The target was a SUKH-3 immunity protein from Glycomyces, or possibly one domain of it. Its binding site was a face of beta strands and adjoining loops, with a hydrophobic patch bordered by polar and charged residues.

Target sequence: MPTGDRADYASGQPLSSEVVRTLQVFLAGDDPVCSALRAQIPFARVVGGCECGCPSVGLEVDHPLVGPAPSLASPVVLGSYDDGTHNLVLFTDDGYLSSLELGYVSDEVPTVWPDPAILVRTSLHR

The starting design was a helical minibinder of 70 residues: NEERRRERRNERLLVFIEITLRLNAPGLSEETFEEVIREATEILAREPGSPEKAREARRILREVLREAAQ

Backbone model:
């Protein structure tokens, strides 16, 4: 009966096309973790942003609608954009998407997502 | 709730710093690596979630990367 009440009303906004595209490329792998997280994308909402003005976003997934990824530590997947000055880090919480972060080292704050086509995935253990 | 969000922002920035050091300064001794992480952690803890403290922590990272490239 009530639609769009607590979860959507309180903080949820739809993912931008840039976030969806970035997640799809980042999670394109065939492994069970990428597959489960990719399935979460339609059920994810933006629940926060970066105060610095960068495009990093907090995410919340409607848990009853989709299952978690199999056991995993956060972060799940790492990516690098050229020269190592920007990194893309996907964080999860209990197997659900929790944030997608654009890391940078410059004094200038990036305000747009880099083209995910140039993303190089990195297998770096924490 | 707001405190948790600020702590998570700090945690995420520290993960980024760690990853960047591992990728771009692989010759760093474990002692120096731990010292850089500790210093960044202390700076961020002074005002959790602060863009100003985040900028300061990133400046430390830049300095370490510059020295490693010499």
């Amino acid at each position: 009966m009530p639609t769009g009440d607590r979860a959507d009303y309180a903080s949820g906004q739809p993912l931008s096309s840039e976030v969806v595209r970035t997640l799809q490329v980042f999670l394109a792998g065939d492994d069970p973790v990428c597959s489960a997280l990719r399935a979460q994308i339609p059920f994810a909402r933006v629940v926060g942003g970066c105060e610095c003005g960068c495009p990093s976003v907090g995410l919340e997934v409607d848990h009853p609608l989709v299952g978690p990824a199999p056991s995993l530590a956060s972060p799940v997947v790492l990516g690098s954009y050229d020269d190592g000055t920007h990194n893309l880090v996907l964080f999860t919480d209990d197997g659900y998407l929790s944030s997608l972060e654009l890391g940078y080292v410059s004094d200038e704050v990036p305000t747009v997502w880099p083209d995910p086509a140039i993303l190089v995935r990195t297998s770096l253990h924490r | 709730n707001e405190e948790r969000r600020r702590e998570r922002r700090n945690e995420r920035l520290l993960v980024f710093i760690e990853i960047t050091l591992r990728l771009n300064a692989p010759g760093l001794s474990e002692e120096t690596f731990e010292e850089v992480i500790r210093e960044a952690t202390e700076i961020l803890a002074r005002e959790p979630g602060s863009p100003e403290k985040a900028r300061e922590a990133r400046r430390i990272l830049r300095e370490v990367l510059r020295e490693a490239a010499q």

Every structure and outcome described here was predicted by computer, and none was measured.

The binder's first helix lay across the target's strands, while its third helix met the loop from Tyr104 to Asp107. Each step made one or more edits to the baseline, the best design up to that point, and was judged against it.

Step 1, Val15Ile in the first helix, left computed binding about level. Isoleucine rested on the target's Pro75 and Phe91 as valine had, though it no longer touched Arg126. The extra carbon seemed tolerable but unhelpful, and valine stayed.

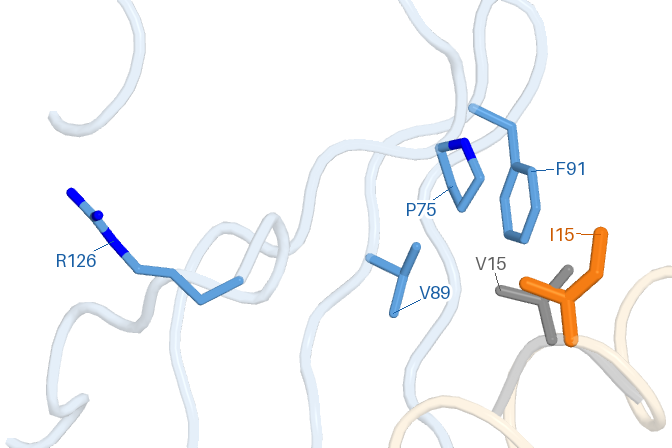
Val15Ile near target Pro75, Phe91 and Arg126, with the old side chain gray, the new one orange and target residues blue. Each close-up shows one of several predicted models, with close polar atoms joined by dashes; the description keeps to bonds found in a majority of the models.

Step 2 made Asn24Val, farther along that helix, and the predicted effect was positive. Asparagine had only grazed the target's Gly84, whereas valine packed against it. Glycine leaves its backbone exposed, and a small nonpolar group may cover that surface better than an amide does. This design became the baseline.

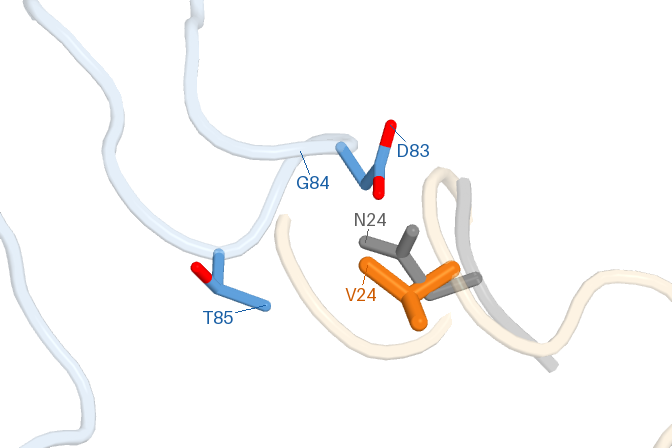
Asn24Val beside target Asp83, Gly84 and Thr85.

With Glu18Ala, in step 3, computed binding went down. The first-helix glutamate had formed a salt bridge with the target's Arg126, and alanine, short and uncharged, made no lasting contact. Losing that charge pair was the likely cost, so Glu18 was retained.

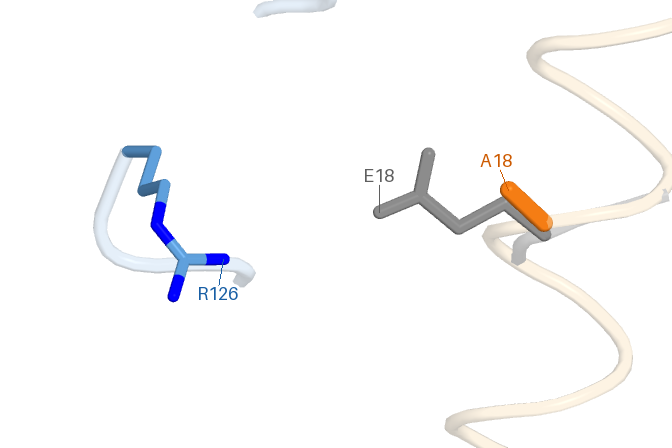
Glu18Ala opposite target Arg126.

Step 4 combined Phe16Gln, Ile19Phe and Arg58Glu, and was far inferior by the score. Binder Phe16 and Ile19 had covered the target's strands around Asn87, while Arg58, in the third helix, had hydrogen-bonded to Tyr104. The variant could not be placed reliably on the target. Crowding at position 19 or charge reversal at 58 might have contributed, but the edits could not be separated, and none was kept.

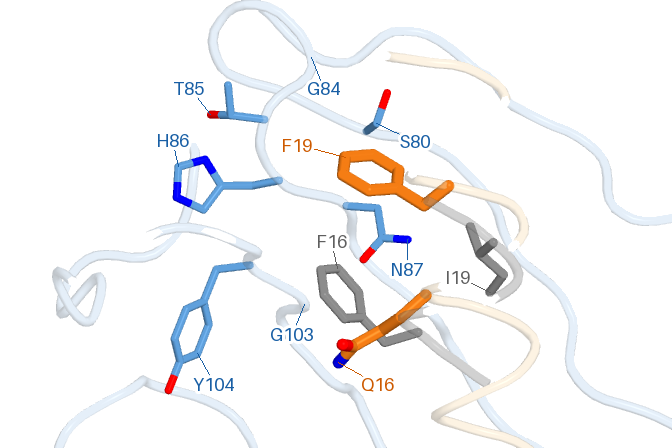
Ile19Phe and Phe16Gln near target Asn87, Gly103 and Tyr104.

Step 5 brought Phe16Tyr, Glu18His and Arg62Phe, with a strongly negative predicted effect. No dependable binding arrangement emerged. The edits removed the charges that had paired with the target's Arg126 and, from the third helix, with Asp107, and added a hydroxyl to the ring beside Gly103. The lost salt bridges offered a plausible explanation, and the baseline stood.

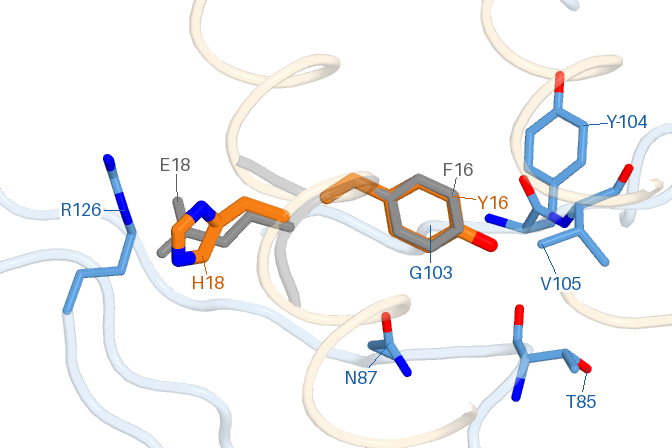
Phe16Tyr and Glu18His near target Tyr104 and Arg126, with the variant overlaid on the earlier design's pose.

In step 6, Phe16Gln, Thr32Arg and Lys53Met together raised computed binding. Glutamine kept only the contact with the target's Gly103, giving up the ring's packing on Asn87, Tyr104 and Val105. Positions 32 and 53, in the second and third helices, had no steady target contact before or after. Binder Leu23 gained packing on Gly84, but the contacts did not clearly explain the improvement. All three edits were carried forward, showing that position 16 did not require an aromatic ring.

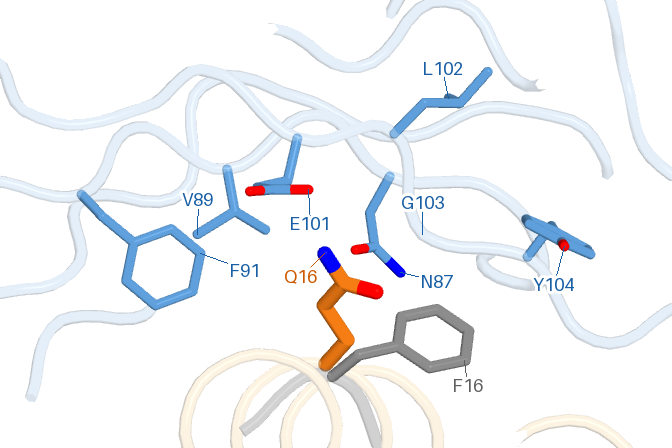
Phe16Gln among target Asn87, Glu101, Gly103 and Tyr104.

Arg9Ser, Gln16Arg and Glu18Leu, all in the first helix, made step 7 much inferior by the score. Binder Arg9 had scarcely reached the target's Glu51, so the likelier causes were a long, charged arginine near Gly103 or another loss of the bridge to Arg126. The modelled complex was too uncertain to decide, and the edits were dropped.

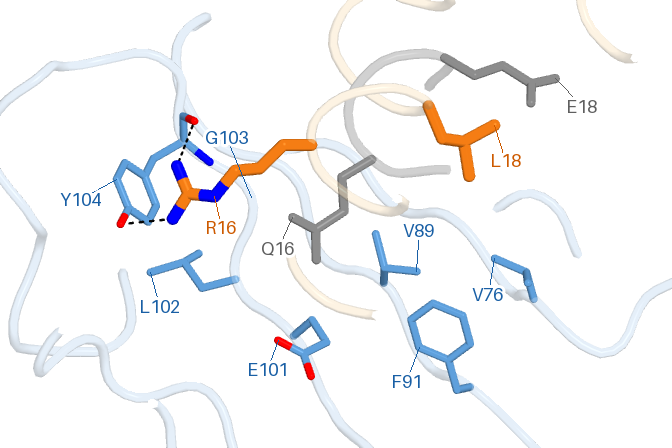
Gln16Arg and Glu18Leu, with target Val89, Phe91, Glu101 and Gly103.

Step 8 introduced Val24Ile, Arg58Pro and Arg62Pro, and computed binding went down sharply. Binder Val24 had rested on the target's Gly84 and Thr85, and the arginines had hydrogen-bonded to the backbone of Tyr104 and Val105. Proline cannot donate such bonds and tends to break helices, which may explain why no credible pose was found. The baseline was unchanged.

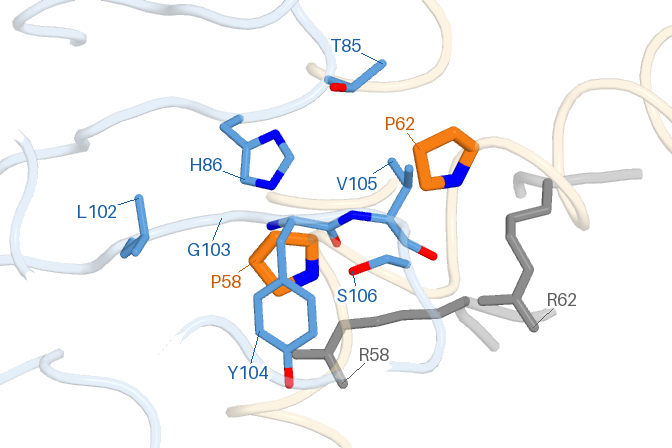
Arg58Pro and Arg62Pro near target Tyr104 and Val105, with the variant superimposed on the earlier design's pose.

The predicted effect of step 9, Arg12Lys in the first helix, was neutral. Lysine preserved the packing on the target's Phe91, the hydrogen bond to Ser99 and the salt bridge to Glu101, but lost the links to Asp93 and Ser98. A long, positive side chain apparently sufficed in this acidic corner. Arginine remained in place.

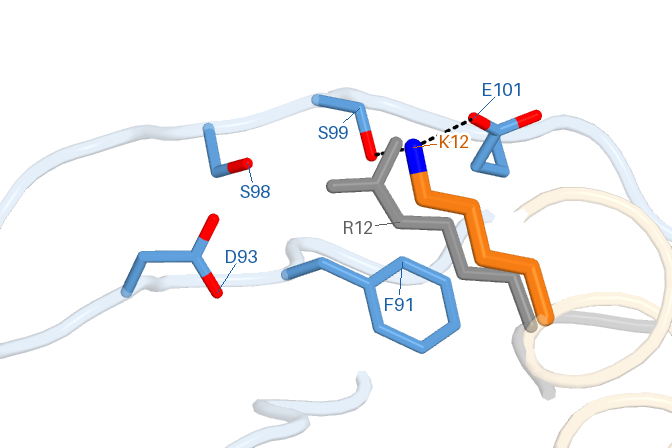
Arg12Lys near target Phe91, Asp93, Ser99 and Glu101.

Step 10 joined Glu2Arg, Arg9Gln and Ile19Leu, and was superior by the score. Position 2 stayed clear of the target, and Gln9 gave up a marginal contact with Glu51. Where isoleucine had touched the target's Val77, Asn87 and Val89, leucine touched only Val89. The contacts thus did not account for the gain, although leucine generally suits a helix better. All three edits entered the baseline.

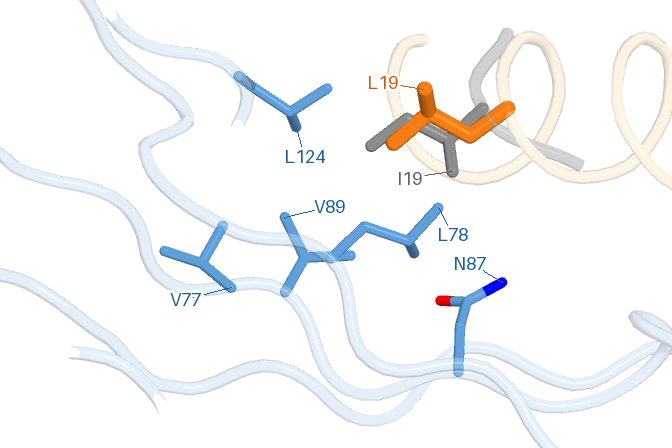
Ile19Leu facing target Val77, Leu78, Asn87 and Val89.

Computed binding went up with Leu13Phe, Ala40Ile and Ile60Val, one edit in each helix, in step 11. None of these positions held a steady target contact in either design. Elsewhere, binder Arg12 gained a hydrogen bond to the backbone of Thr92, Gln16 bonded to Asn87, and Leu19 reached Leu78, while salt bridges to the target's Asp93 and Asp107 disappeared. Repacking within the binder may have adjusted how its helices sat. The edits were adopted as a group.

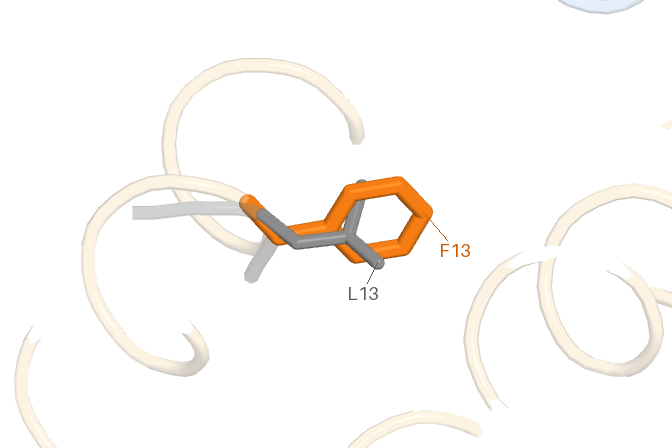
Leu13Phe, with no target residue near enough to be drawn.

Step 12, Leu23Ile in the first helix, was about equal by the score. Isoleucine kept the contact with the target's Gly84 but lost Thr122, and binder Gln16 and Leu19 shifted their contacts from Asn87 to Val89. Either aliphatic shape seemed acceptable here, and leucine was retained.

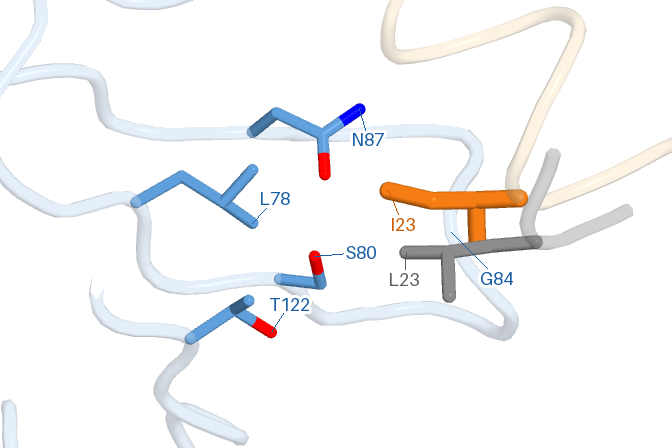
Leu23Ile near target Gly84, Asn87 and Thr122.

Leu65Ile, in step 13, had no appreciable predicted effect. Both side chains merely brushed the target's Val105 from the third helix, so their shape probably mattered little. The edit was not kept.

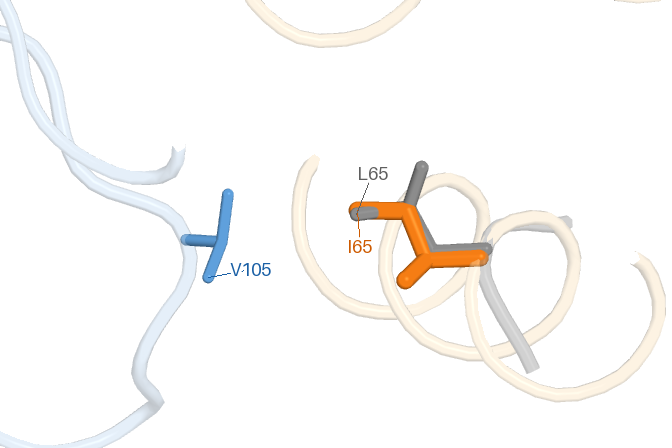
Leu65Ile beside target Val105.

For step 14 the edits were Glu18Met, Leu19Ala and Leu61Glu, and computed binding went down steeply. They removed the bridge to the target's Arg126, shortened the side chain covering Leu78 and Leu124, and put a charge where binder Leu61 had packed on Val105. Any of these might explain the lack of a trustworthy pose. All were discarded.

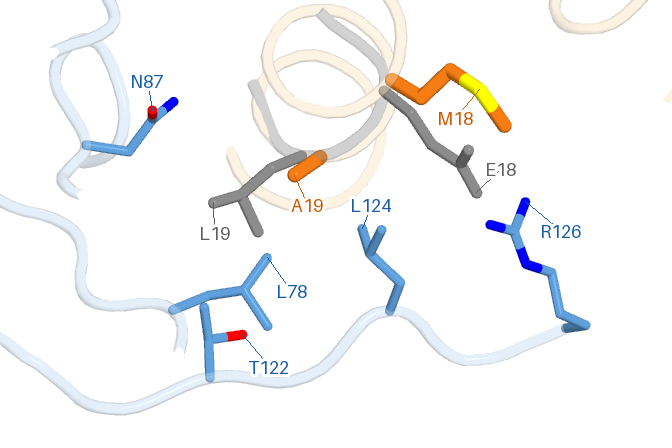
Leu19Ala and Glu18Met near target Leu78, Leu124 and Arg126, with the variant laid over the earlier design's pose.

Step 15 made Val15Leu, and the predicted effect was negative. Leucine still packed on the target's Pro75 and Phe91, but the contacts gained in step 11 vanished and the salt bridges lost there returned. Since isoleucine had been tolerated in an earlier baseline, leucine's branching, farther from the backbone, may have displaced the helix. Valine stayed.

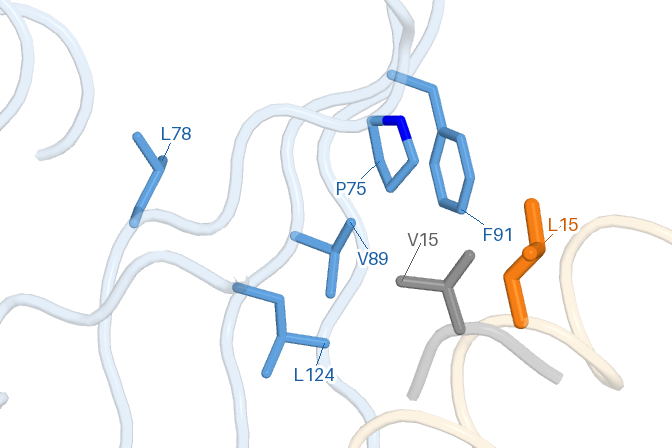
Val15Leu against target Pro75 and Phe91.

Step 16, comprising Leu19Val, Arg55Leu and Arg62Ala, was far inferior by the score. Valine kept most of leucine's contacts but missed the target's Thr122, and position 55 lost only a faint touch on Asp107. Alanine gave up arginine's hydrogen bond to the backbone of Val105 and nearly all its packing along that loop. This looked the largest loss, though it was not tested alone. The edits were rejected.

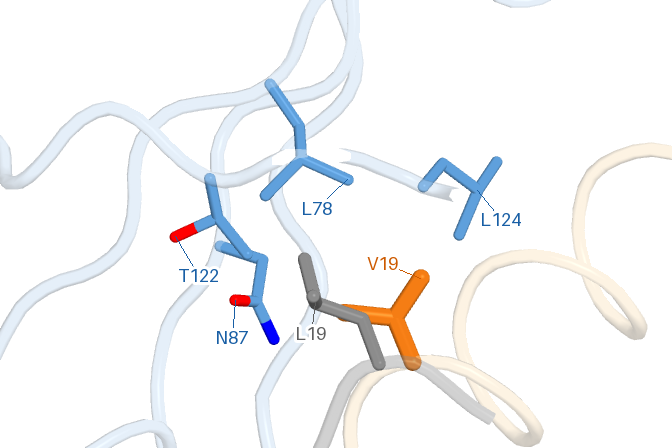
Leu19Val near target Leu78, Asn87, Thr122 and Leu124.

The best design was therefore that of step 11, which carried the edits of steps 2, 6, 10 and 11. It was far superior to the start by the score, and its interface was predicted with confidence.

Final sequence: NRERRRERQNERFLVQIELTLRLVAPGLSEERFEEVIREITEILAREPGSPEMAREARRVLREVLREAAQ

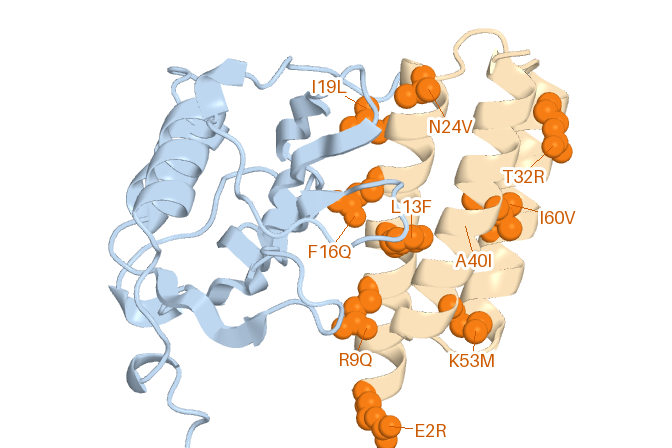
The final complex, with the target pale blue, the binder pale orange and side chains that differ from the start shown as orange spheres.

Against this target, the predictions favored a first helix with aliphatic side chains along the strands and neighboring loops: valine or isoleucine at binder position 15 for Pro75 and Phe91, leucine at 19 for Leu78 and Leu124, leucine or isoleucine at 23, and valine at 24 for Gly84. They favored polar partners around these, namely a positive residue at 12 near the target's Ser99 and Glu101, glutamate at 18 for Arg126, and binder Gln16 and Thr20 for Asn87. On the third helix, Arg58, Leu61 and Arg62 held the target's loop around Val105.

The clearest changes to avoid were loss of the acid at binder position 18 and leucine at 15. Replacing Arg58 or Arg62, introducing helical prolines, and enlarging or shrinking residue 19 also accompanied lower computed binding, though always alongside other edits.